The binder covers a mixed surface on its target, a YCII-related domain-containing protein: a helix with an acidic end, the neighbouring strands, and a looping stretch containing glycine, proline and phenylalanine.

Target sequence: MPLFVVTCTDNEGTVEKRLATRPKHVERLQKLDDEGKLIVAGAMPKEFGNPQAGFYGSTIIVDFESREALDAWLQEEPFLIEGIYAHIDVKPFNKAFPKE

The starting design is a helical minibinder of 93 residues: SEDEEEKAILEFYVDILREIKAALSRINRALHRAKREAEEEGSEDGKKLAEILQYYIDIINAIRKFIEDMMYILYARLDELTGNLEYVAYYYV

In silico complex, binder last:
């Protein structure tokens, strides 16, 4: 199954909008996780334990049928639409560890 | 102290719940793989197997949700005891 690593970079000054938009973002990730497609997802905070200090962005490793399917899903991402993400980088990923 | 003792107990329960949830998440992914294979077979037996697997997927996800809710309660109490938001930040993405 094809895995992709998705690295998202936040625009400056978007922490309050990110926190307000987060419920819609999390709903989309929860759906993937329930479907067994989400390997890992998390925010990259500037300071652990201090969300008001802001975020560098997010990193997600996910199982999609194709790059095209993933791109379509990303186009609907609330963090992108609301201007929280400045850009999104996608690369194919080979999961070597942990072994399953 | 009483607060330090409570913190240690809560951290222990969170550690256990996290391990249980991780195992259930691995089972969930395996069940979805098996369901996909059953559907790709295209037979009536494969269709019936996929329905059975979906039933177990639903149970596993209900348990995972219950564990997430319990962990959130424990994280909220830990943040209260420590005066920061470190534990609840677990749910930020």

All structures and effects on binding here are computed predictions, with nothing measured in a laboratory. Edits always refer to the binder, and each variant is built on, and compared with, the best design so far.

Problem: Tell me plainly, do p.Arg64His, p.Leu85Phe and p.Glu86Pro help or harm binding?

Solution: They harm predicted binding and are dropped. Arg64, on the binder's second helix, had formed salt bridges with target Asp33 and Asp34, which a shorter, mostly neutral histidine would struggle to keep. The two loop positions had little contact. The variant cannot be placed reliably, so the cause is uncertain.

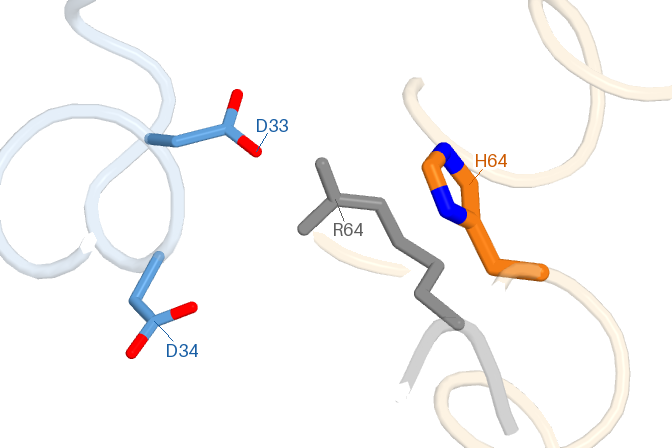
The p.Arg64His edit beside target Asp33 and Asp34, with the old side chain gray, the new one orange and target residues blue. Each close-up shows one of several predicted models, with close polar atoms joined by dashes; only those that persist from model to model count as bonds in the text.

Problem: Is the variant with p.His32Asn and p.Leu85Ser predicted to bind more strongly?

Solution: Yes, it appears to, and both edits stay. On the binder's first helix, Asn32 keeps histidine's hydrogen bond to the target's Asp34 backbone but loses the one to Glu35. Binder Ser85 bonds to the backbone of target Gly49, where leucine made no lasting contact. Either edit could be responsible.

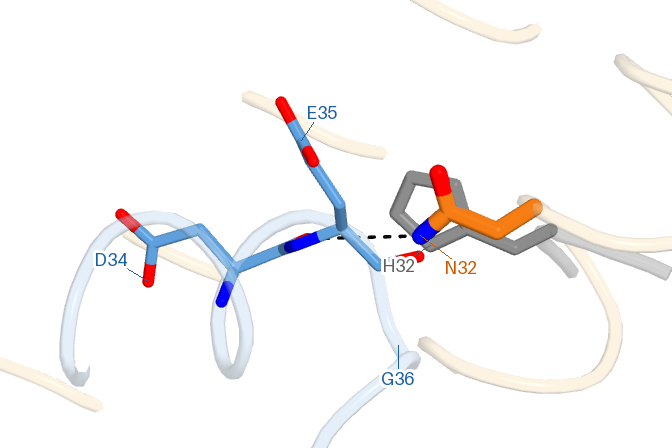
The p.His32Asn edit with target Asp34, Glu35 and Gly36.

Problem: Would p.Arg64Tyr with p.Ala89Lys bind better or worse than the best design so far?

Solution: Far worse, by prediction, so neither stays. No dependable pose emerges. Tyrosine lacks the charge for arginine's salt bridges, while lysine brings a charge to the binder's third helix where alanine rested against target Gly49 and Pro51. Both could hurt.

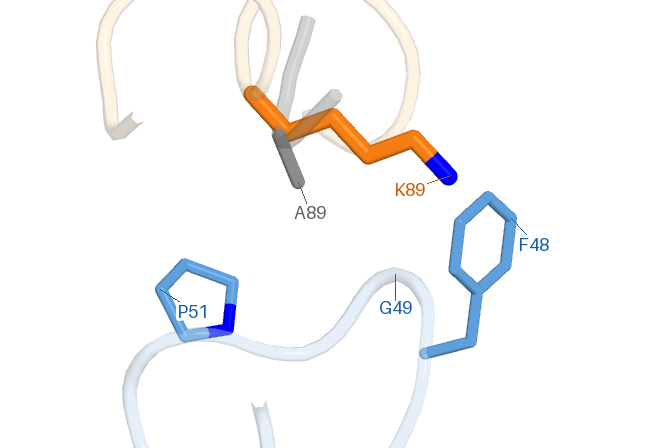
The p.Ala89Lys edit with target Phe48, Gly49 and Pro51.

Problem: Do p.Ala89Met and p.Tyr91Phe help or harm?

Solution: They help predicted binding and are carried forward. Binder Met89 extends alanine's contacts to target Pro45, Asn50 and Phe55, suggesting that a flexible, nonpolar chain suits this patch. Binder Phe91 keeps a backbone hydrogen bond to target Arg22, which needs no tyrosine hydroxyl. Binder Val93 also gains bonds to target His25 and Ser58.

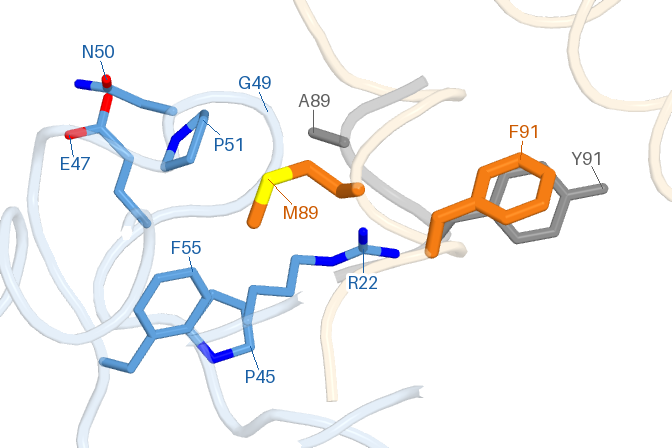
The p.Ala89Met and p.Tyr91Phe edits with target Arg22, Pro45, Gly49, Asn50, Pro51 and Phe55.

Problem: Are p.Ile60Val and p.Phe66Val predicted to strengthen binding?

Solution: No, it appears comparable, and neither is kept. Both shrink side chains on the binder's second helix that make no steady contact with the target before or after.

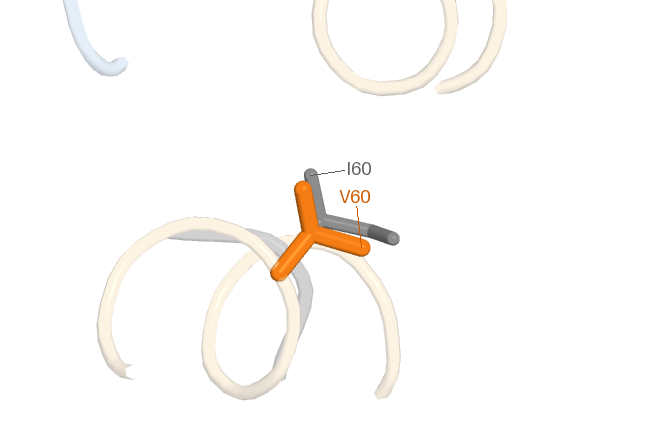
The p.Ile60Val edit, with no target residue close enough to draw.

Problem: Would p.Asn61Asp with p.Arg64Phe bind better or worse?

Solution: Far worse in the prediction, and both are discarded. Binder Asn61 had hydrogen-bonded to the backbone of target Asp34. Aspartate brings negative charge toward that acidic patch just as phenylalanine removes the positive partner. Repulsion is plausible, though there is no trustworthy pose to show it.

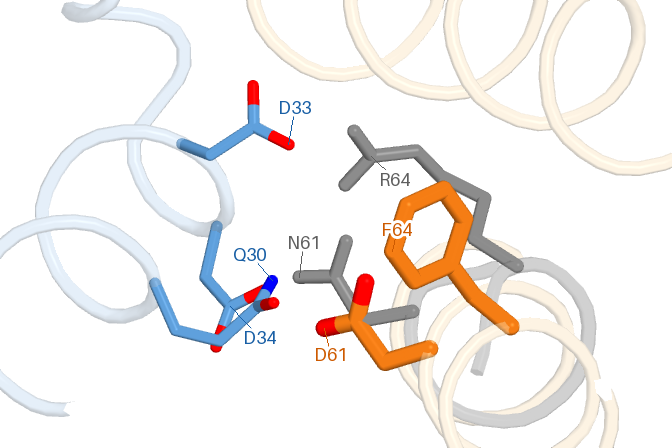
The p.Arg64Phe and p.Asn61Asp edits with target Gln30, Asp33 and Asp34.

Problem: Plainly, do p.Arg64Met and p.Glu86Arg help or harm?

Solution: They greatly harm modelled binding and are dropped. The binder's placement becomes uncertain. Methionine is long like arginine but cannot form its salt bridges, and a new arginine in the loop, where glutamate only grazed target Gly49, seems no substitute.

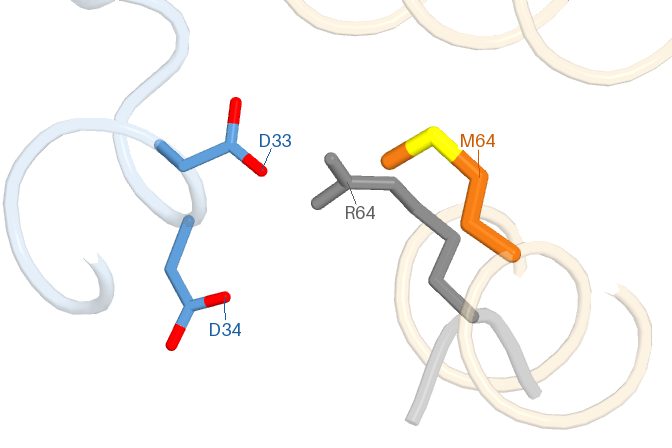
The p.Arg64Met edit with target Asp33 and Asp34.

Problem: Is the variant with p.Ile27Thr, p.Glu68Lys and p.Tyr90Arg predicted to bind more strongly?

Solution: Yes, and all three are kept. Binder Glu68 sat near the like charge of target Asp33, whereas lysine lightly brushes target Gln30. Relief of repulsion is a reasonable inference, although the other edits may contribute without steadily touching the target.

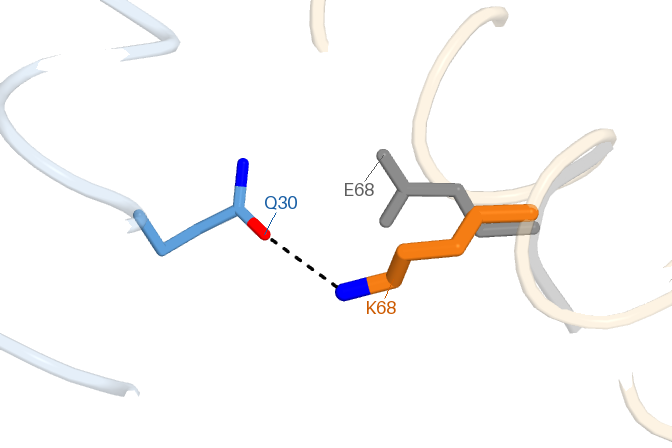
The p.Glu68Lys edit with target Gln30.

Problem: Would the variant with p.Met71Leu, p.Asn84Ser and p.Tyr92Asp bind the target better or worse than the best design so far?

Solution: Worse, as computed, so none of the edits stays. Binder Asp92 gains a salt bridge with target Arg22 but gives up tyrosine's packing against target Leu19 and Arg22, and binder Val93 loses its bond to target Arg18. The ring may be worth more than the charge pair. The other edited positions have little or no contact either way.

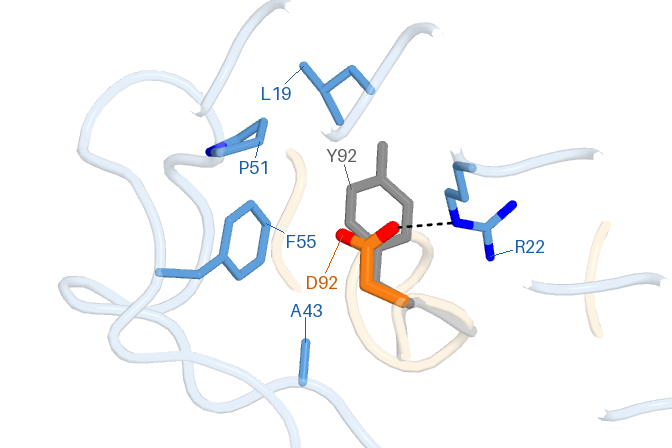
The p.Tyr92Asp edit with target Leu19, Arg22, Ala43 and Phe55.

Problem: Do p.Arg26Lys and p.Met89Arg help or harm?

Solution: They harm predicted binding badly and are dropped. Binder position 26 stays off the interface. Of methionine's target partners, arginine keeps only Pro51, and the backbone bonds from binder Ser85 and Tyr92 to target Gly49 and Ala43 disappear. A charge probably fits this largely nonpolar patch poorly.

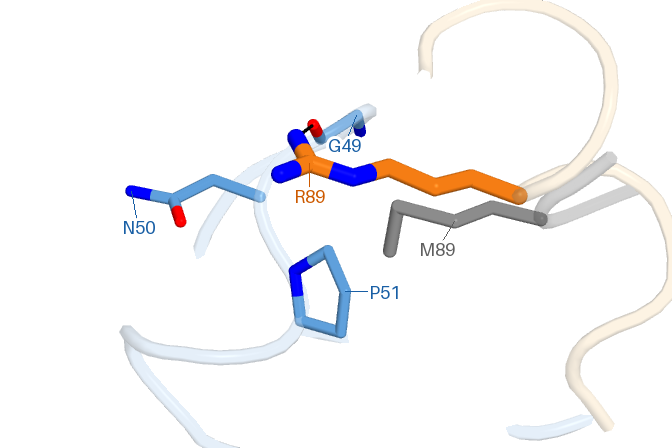
The p.Met89Arg edit with target Gly49, Asn50 and Pro51, the old binder laid onto the new pose.

Problem: Are p.Arg26Lys, p.Arg64His and p.Tyr92Gln predicted to strengthen binding?

Solution: No, it appears far weaker, and none is kept. Without a reliable pose we can only infer the cause: the binder gives up both Arg64's charge and the Tyr92 ring that lay against target Leu19, Arg22 and Phe55.

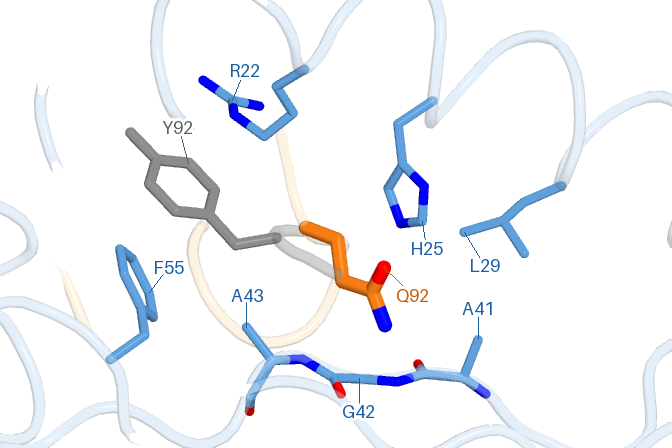
The p.Tyr92Gln edit with target Arg22, His25, Ala43 and Phe55.

Problem: Would p.Asn32Tyr with p.Glu86Asn bind better or worse?

Solution: Far worse, by prediction, so both go. No convincing pose is found. Binder Glu86 had hardly touched the target, whereas Asn32 bonded to the backbone of target Asp34. Tyrosine may be too bulky for that close approach.

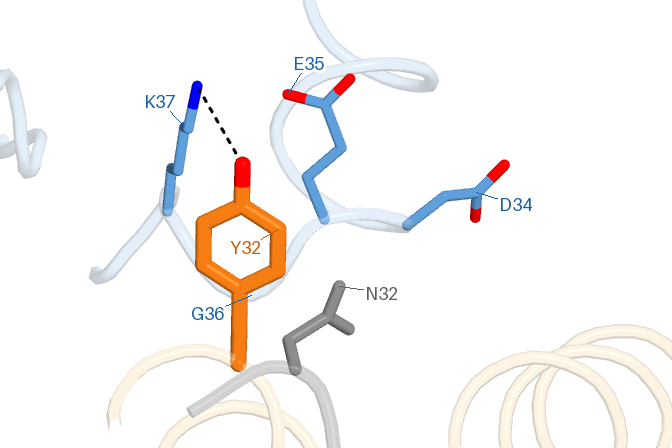
The p.Asn32Tyr edit with target Asp34, Glu35, Gly36 and Lys37.

Problem: Tell me, do p.Ile9Thr and p.Arg18Ala help or harm?

Solution: They help computed binding and are carried forward. Both lie on the binder's first helix, with no steady target contact before or after, so the contacts do not explain the gain.

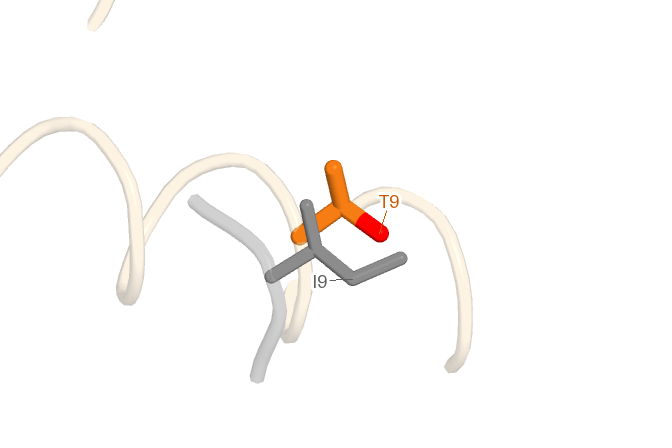
The p.Ile9Thr edit, with no target residue near enough to show.

Problem: Is the variant with p.Asn32Ile and p.Met89Phe predicted to bind more strongly?

Solution: No, it appears to bind far more weakly and is set aside. Binder Phe89 keeps methionine's contacts and adds target Phe48, but isoleucine cannot make asparagine's hydrogen bond to target Asp34. Binder Asn28 and Lys68 also lose bonds to target Asp33 and Gln30. The polar losses may outweigh the packing, or the rigid ring may shift the binder.

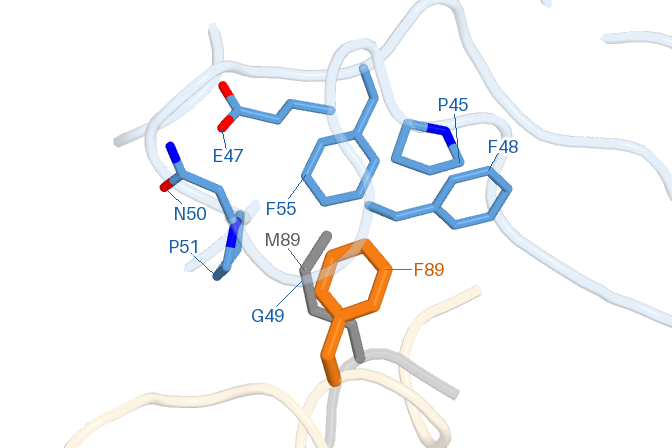
The p.Met89Phe edit with target Pro45, Phe48, Gly49, Pro51 and Phe55.

Problem: Would p.Ala30Lys with p.Glu51Ala bind better or worse?

Solution: Neither; predicted binding is about the same, and the best design so far stands. These edits alter charge on the binder's first and second helices, where neither old nor new side chains engage the target.

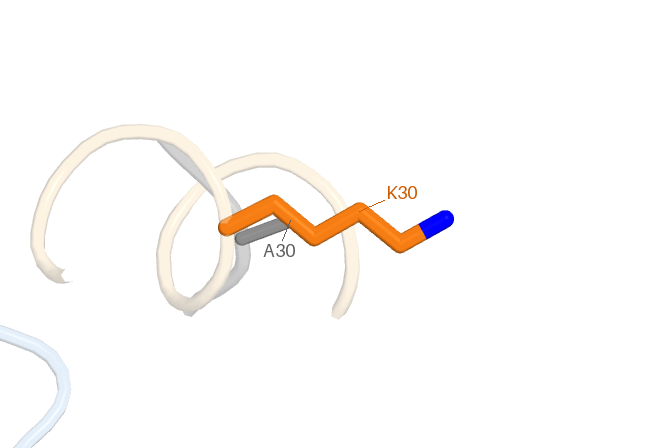
The p.Ala30Lys edit, with no target residue within drawing range.

Problem: Do p.Lys68Arg and p.Ser85Gly help or harm?

Solution: They harm predicted binding and are dropped. Arginine preserves lysine's hydrogen bond to target Gln30. Glycine keeps the backbone bond to target Gly49 but loses serine's packing against Gly49 and Pro51, and may loosen the binder's loop.

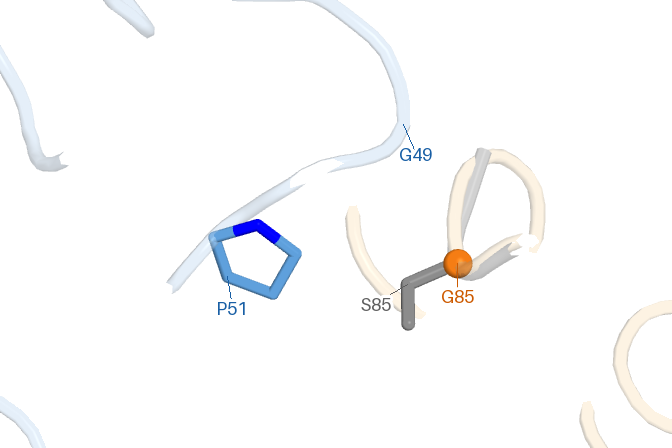
The p.Ser85Gly edit with target Gly49 and Pro51.

The best design overall carries p.Ile9Thr, p.Arg18Ala, p.Ile27Thr, p.His32Asn, p.Glu68Lys, p.Leu85Ser, p.Ala89Met, p.Tyr90Arg and p.Tyr91Phe. It is predicted to bind far better than the start, with a confidently modelled interface.

Its sequence: SEDEEEKATLEFYVDILAEIKAALSRTNRALNRAKREAEEEGSEDGKKLAEILQYYIDIINAIRKFIKDMMYILYARLDELTGNSEYVMRFYV

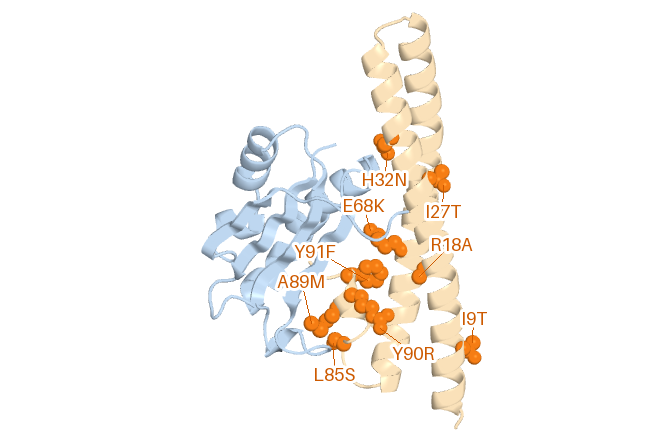
The whole final complex, with the target pale blue, the binder pale orange and side chains that differ from the start as orange spheres.

So what does this target want? At the acidic end of its helix, the predictions favor positive charge and compact hydrogen-bond donors. Binder Arg64 pairs with target Asp33 and Asp34, binder Lys68 bonds to target Gln30, and binder Asn28, Asn32 and Asn61 reach the target's backbone. Around target Gly49, Pro51 and Phe55, they favor a small serine at binder position 85 and a flexible, nonpolar methionine at 89. At the binder's tip, they favor aromatic Tyr92 and nonpolar Val93, both combining packing with backbone hydrogen bonds.

They disfavor replacing binder Arg64 or Tyr92, placing a charge at position 89, or putting a bulky or nonpolar residue at 32. Every variant that does so fares worse, although each also carries other edits, so these preferences remain inferences.